Nanobody edits against an ASCH domain-containing protein from Actinomycetes

Target sequence (possibly one domain of the protein): MSARPTAMPVRAHEMGIYKRYFDLIATGRKTTEIRVNDASRKKIKEGSLIRFRCQGDEVLTRVTRVARYANFDEMFDHESVASVNPLATREEQVNNIRQIYPPEREALGVVAIGIQLVDPPRTI

Starting nanobody (VHH) sequence: QVQLQESGGGLVQAGGSLRLSCAASGSISSNNLMTWYRQAPGKQREWVATMSSSDIKLYASSVEGRFTLSRDNAKNTVYLQMNSLKPEDTAVYYCNLDQGYKEYWGQGTQVTVSS

The two are predicted to dock like this:
Amino acid sequence: MSARPTAMPVRAHEMGIYKRYFDLIATGRKTTEIRVNDASRKKIKEGSLIRFRCQGDEVLTRVTRVARYANFDEMFDHESVASVNPLATREEQVNNIRQIYPPEREALGVVAIGIQLVDPPRTI
Amino acid sequence: QVQLQESGGGLVQAGGSLRLSCAASGSISSNNLMTWYRQAPGKQREWVATMSSSDIKLYASSVEGRFTLSRDNAKNTVYLQMNSLKPEDTAVYYCNLDQGYKEYWGQGTQVTVSS
């Protein structure tokens, strides 16, 4: 049994993000987003849309890849450090993300989300 | 409170070189980004290059290989060495400091490249 799809706007996962990371996504320099793999993040799959928001600006991306790891150290063994943030070393990135997420949150597992701009505006 | 002062702009013939400076004063965090933008008449502001506090450098493809960032920590100054200048590099160049919670802008310096 199939239902006729209702004409709906394309749904996207919504994420707020600091300006420095927003700018890297918007210019195509950051192609990997990283998060703790909580219940919300487990819903993200290849083909999903993510809308990043910063200070009234937004950019739409499509998920091209999802990879899950036990922790951030394992993740950076397999993921390009520069694809996550080309302006920080691995050590800086690990230190920064562990200031955001305490060990009990990291213990849930982590996810690397490959993203590609759908409509890449260049704004400042 | 931070203030930024750009300098080093001017008129130069195509193929020539200029060195821009962005001097920062005030309370500067250890985790900052210094960025150059440019804006030509009638065009949108364009990202040019960014330097992190750990000296990682990133360049727009239009300037990579021709422009080089460097820093003098004693003077809190970032430099943009611009070589092999082209008429399309003509613009007002702006310095930006991003400290995570707040960003600051300089007033700009004019670069004009004659053919």

The target site comprised helical residues K19, R20, Y21, D23, L24, T27, E92, N96, Q99 and I100, and loop residues Y18, R29, Q55 and N85 through T89. Numbering runs sequentially along each chain and follows no antibody scheme. All structures and binding outcomes here were predicted by computation, and none was measured. Each mutant carried one edit to the nanobody and was compared with the best design so far, initially the starting sequence, which the model could not place reliably on the target.

I56S replaced a branched hydrophobic residue in CDR2 with a small polar one; I56 had no dependable contacts to assign. The mutant was inferior by the score and was dropped. Its placement was also uncertain, so contacts could not explain the difference.

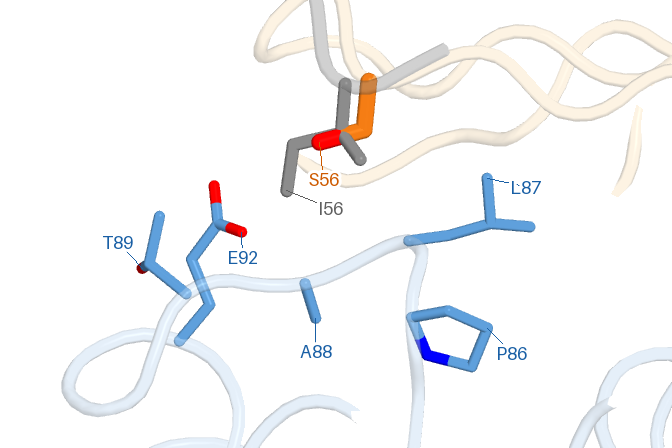
I56S near target P86, L87, A88, T89 and E92, with the old side chain gray, the new one orange and target residues blue. Throughout, dashed lines are the polar contacts of just the one model drawn; the text goes by what most predictions agree on, which may be fewer bonds.

S52A removed the hydroxyl from a CDR2 serine whose partners were likewise unknown. By the model, this mutant was less likely to bind. It too lacked a reliable position on the target, and S52 was retained.

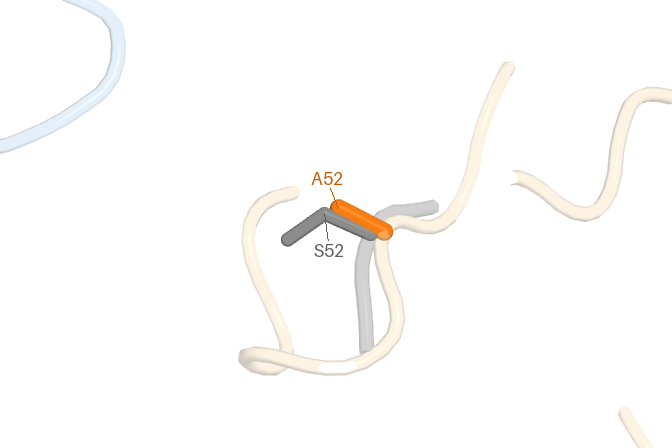
S52A with the old binder overlaid on the new pose and no target residue close enough to draw.

L58Y put an aromatic ring in place of a CDR2 leucine, again with no established contacts. Predicted affinity decreased and the edit was discarded. The complex remained too uncertain to suggest a cause.

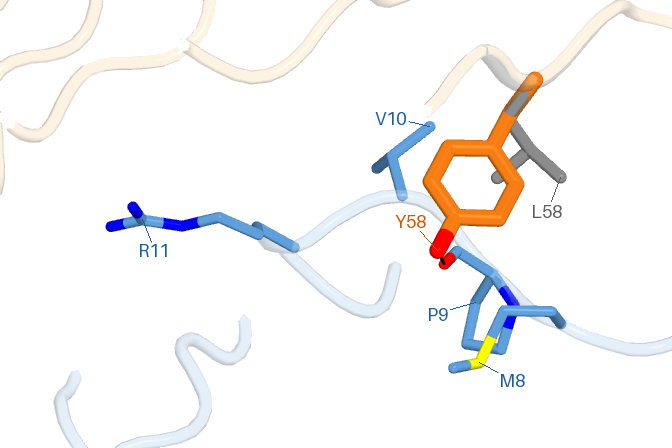
L58Y with the old binder overlaid on the new pose, near target M8, P9, V10 and R11.

G100M added a long, nonpolar side chain to CDR3, where the glycine had no known partner. The modelled interaction got much stronger, and this became the best design so far. The nanobody now had a credible pose, with M100 lying against target Y18 and R20. Methionine may have supplied a useful contact surface, and losing glycine may also have restrained the loop.

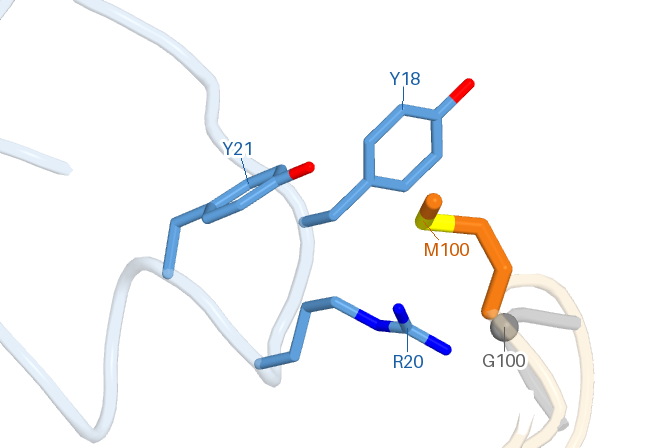
G100M beside target Y18, R20 and Y21.

S52T added a methyl group to the CDR2 serine, which in this pose only grazed target L87. Predicted affinity fell sharply, so serine stayed. The model could no longer settle on a placement, perhaps because a side chain branching so near the backbone did not fit beside the target loop.

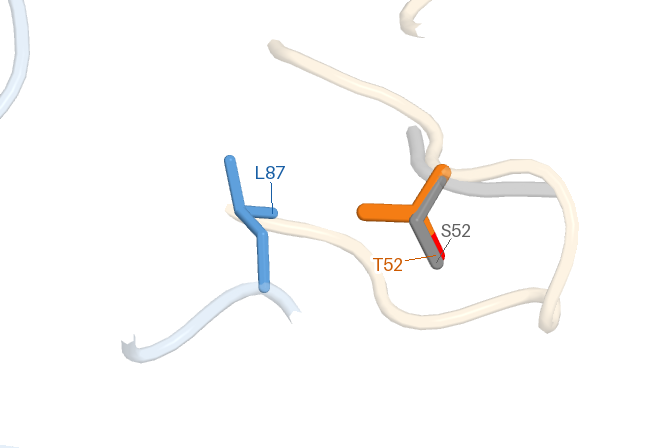
S52T overlaid on the earlier design's pose, beside target L87.

L33A shortened a CDR1 leucine that rested against target R20 and L87. The mutant was far inferior by the score and was set aside. It had no reliable pose, suggesting that alanine was too short to bridge these two parts of the site.

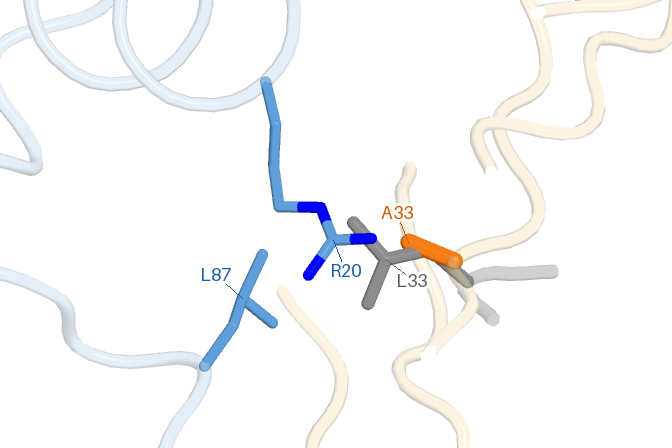
L33A beside target R20 and L87.

L33Y gave the same position, between target R20 and L87, an aromatic ring and a hydroxyl. Predicted affinity increased, and the edit was carried forward with G100M. Y33 kept both contacts and added a hydrogen bond to target N85. Elsewhere, binder S52 gained a hydrogen bond to the backbone of target L87, and binder E103 gained one to target Q55. The ring probably filled the space while its hydroxyl reached a polar partner that leucine could not use.

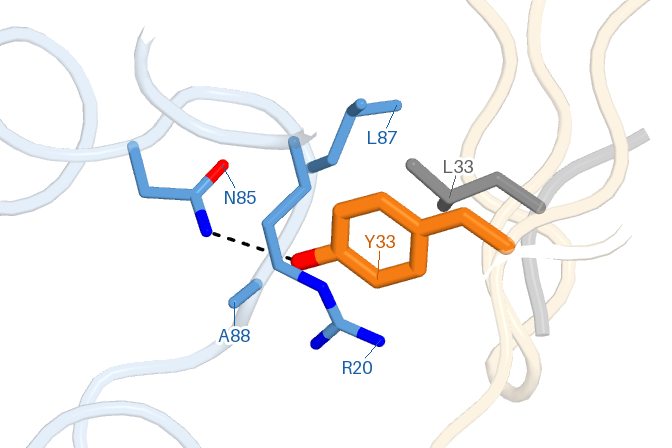
L33Y among target R20, N85, L87 and A88.

L58F enlarged the CDR2 leucine that sat against target R29, P86 and L87. The modelled interaction got much weaker, and leucine was kept. F58 touched the same residues, so the contacts alone did not explain the loss. Since tyrosine had also fared worse, a flat, rigid ring may suit this spot less well than leucine.

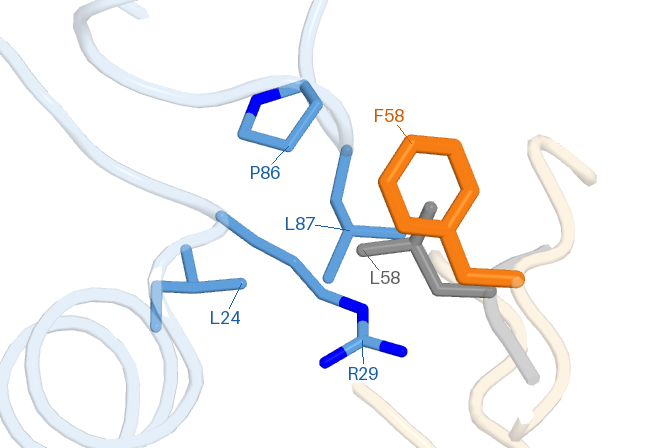
L58F near target L24, R29, P86 and L87.

S52I put a bulky hydrophobic residue in place of the CDR2 serine, which now touched target L87 and hydrogen-bonded to its backbone. This mutant was far less likely to bind, by the model, and was not kept. Its placement became unreliable. With alanine and threonine also faring worse, the position seemed to need both small size and a hydroxyl.

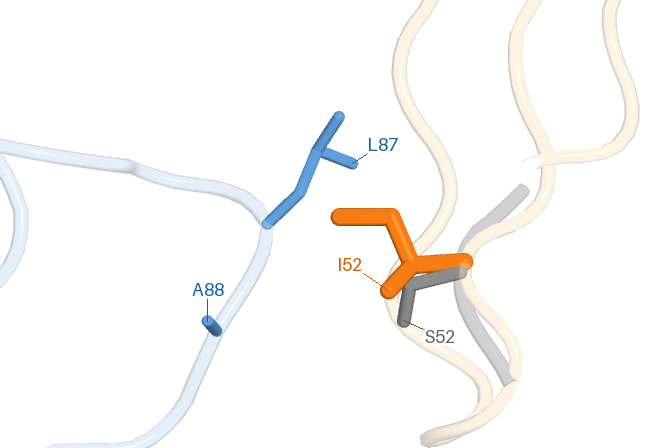
S52I overlaid on the earlier design's pose, beside target L87 and A88.

I56R placed a long, positively charged side chain in CDR2, where isoleucine lay against target L87 and A88. The mutant was superior by the score and became the best design so far. R56 preserved both contacts, extended to target T89 and hydrogen-bonded to the backbone of A88. Binder D98 also came to rest against target R20. Arginine probably suited the loop by combining a long nonpolar stem with hydrogen-bond donors, a reach that serine had lacked.

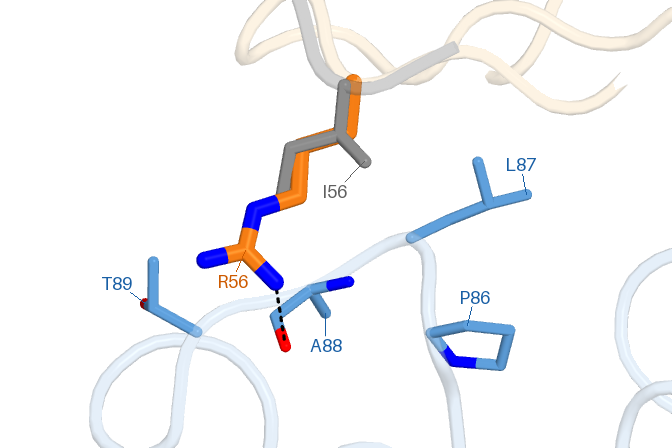
I56R along target P86, L87, A88 and T89.

E103L exchanged a CDR3 glutamate, hydrogen-bonded to target Q55, for a nonpolar residue. The modelled interaction got stronger, and the edit joined the earlier three. L103 gave up the Q55 bond and leaned on target K19, presumably along the lysine's hydrocarbon stem. Binder Y101 gained contacts with target R20 and Y21, including a hydrogen bond to Y21. Meanwhile, binder M100 left target Y18, and two hydrogen bonds to target R20 were lost, one from the backbone of binder N31 and one from binder D98 to the arginine's backbone. The benefit may have come from this resettling of CDR3 as much as from leucine itself.

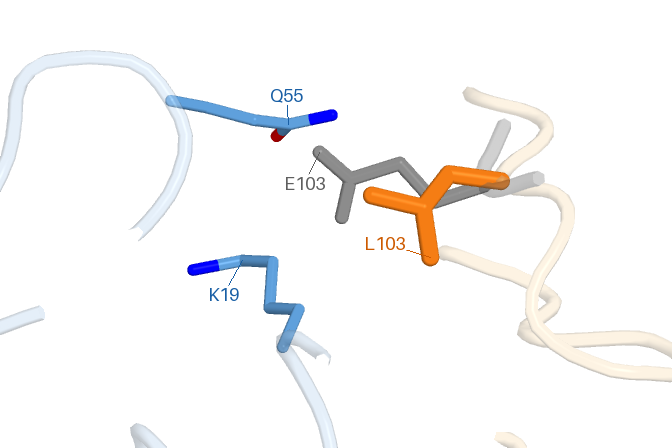
E103L near target K19 and Q55.

M100Y put a ring at the CDR3 position where methionine now only brushed target R20 and Q99. Predicted affinity was essentially unchanged, and M100 stayed. Y100 rested against target Q99 with no evident benefit. Either large residue seemed to serve, consistent with the earlier gain owing something to the removal of glycine.

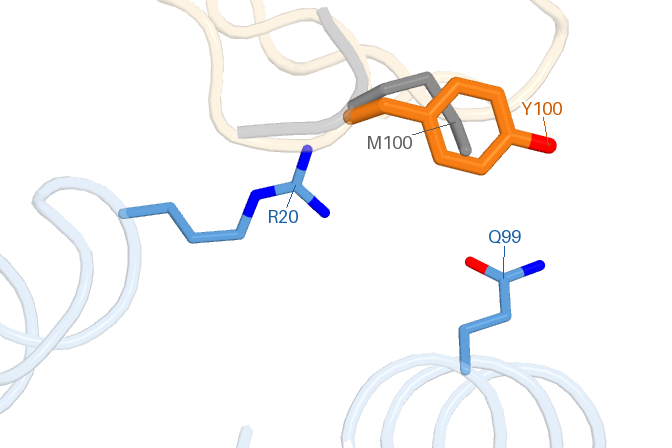
M100Y near target R20 and Q99.

Y59M replaced a CDR2 tyrosine whose backbone hydrogen-bonded to target R29. The two designs were about level by the score, so Y59 was retained. M59 made the same bond, which likely explained the tolerance, since that bond did not use the side chain. A new hydrogen bond from binder N31 to target Q99 and a contact between binder Y101 and target I100 brought no clear advantage.

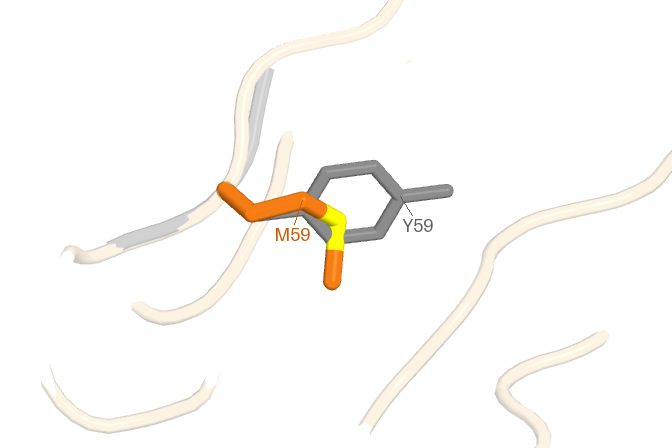
Y59M, with no target residue close enough to draw.

Y101F removed the hydroxyl from a CDR3 tyrosine that nestled against target Y18, R20 and Y21 and hydrogen-bonded to Y21. By the model, the mutant was about as likely to bind, and it was not adopted. F101 lost the hydrogen bond but kept the other contacts and added target N96 and I100. The ring probably mattered more than the hydroxyl, or the extra contacts offset the loss.

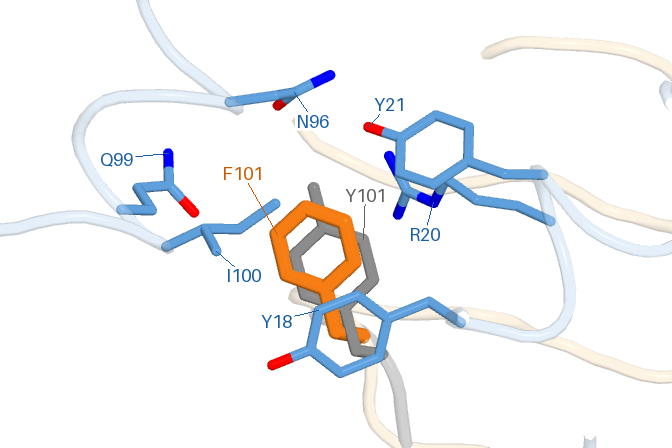
Y101F among target Y18, R20, Y21, N96, Q99 and I100.

Y33K put a flexible, positively charged residue in place of the CDR1 tyrosine that touched target R20 and L87 and hydrogen-bonded to N85. Predicted affinity decreased steeply, and Y33 stayed. No dependable pose remained. Lysine may have been repelled by target R20 and, like alanine, offered less nonpolar bulk than leucine or tyrosine.

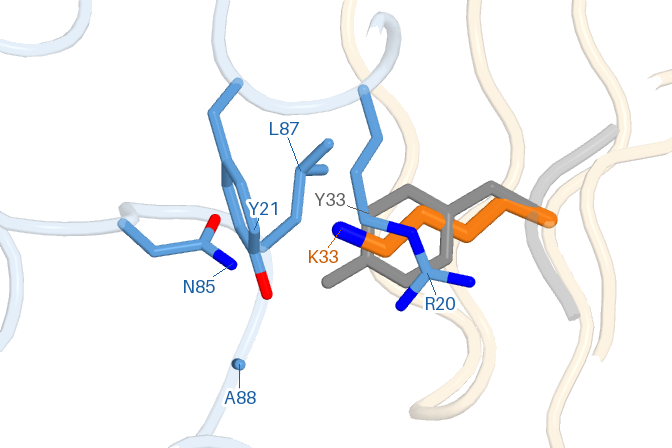
Y33K overlaid on the earlier design's pose, among target R20, Y21, N85, L87 and A88.

S54N introduced an amide at a CDR2 serine that hydrogen-bonded to target E92. The modelled interaction held about steady, and serine was kept. N54 maintained that bond, lay against E92 and added a hydrogen bond to the backbone of target L87. However, binder S52 no longer rested on L87, nor binder R56 on A88, so gains and losses may have cancelled.

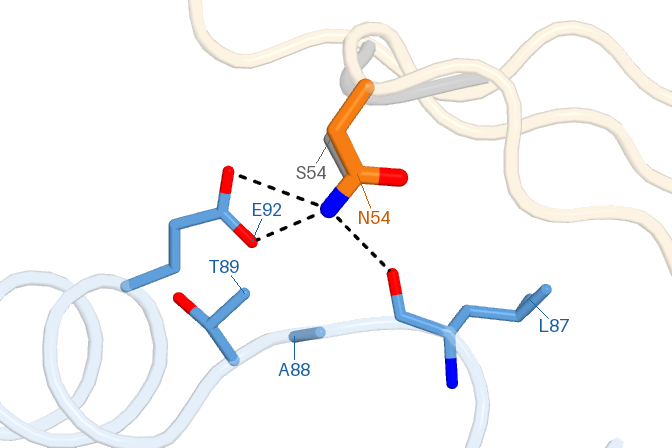
S54N near target L87, A88, T89 and E92.

The best design overall carried L33Y, I56R, G100M and E103L. It was far superior to the start by the score, and its interface was predicted with confidence.

Final nanobody sequence: QVQLQESGGGLVQAGGSLRLSCAASGSISSNNYMTWYRQAPGKQREWVATMSSSDRKLYASSVEGRFTLSRDNAKNTVYLQMNSLKPEDTAVYYCNLDQMYKLYWGQGTQVTVSS

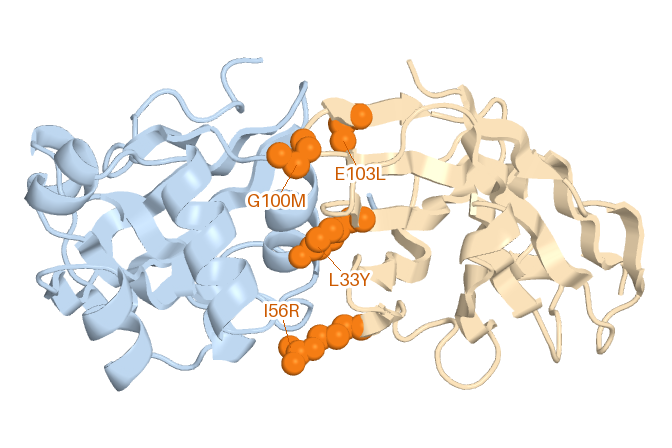
The final complex, with the target pale blue, the binder pale orange and side chains that differ from the start as orange spheres.

The predictions favored a binder that gripped both the target loop around L87 and the helix around R20. Binder position 33 bridged them and did best with tyrosine, whose hydroxyl reached target N85. Along the loop, the preferred residues were a small serine at 52 to bond with the backbone, a long arginine at 56 and an aliphatic leucine at 58. Position 54 accepted either serine or asparagine as a partner for target E92, while 59 contributed through its backbone.

On the helix side, the model favored leucine over glutamate at binder position 103, beside target K19, and accepted either aromatic ring at 101. Methionine and tyrosine served equally at 100. Several unedited binder residues completed the predicted interface, though their importance went untested: D98 formed a salt bridge with target R20, N31 hydrogen-bonded to R20 and N96, and T50 touched L87. From the binder's framework, Y37 met target K19 and D23, and W47 met target T27 and R29. The predictions argued against glycine at 100, alanine or lysine at 33, serine at 56, aromatic rings at 58, and either branching or loss of the hydroxyl at 52.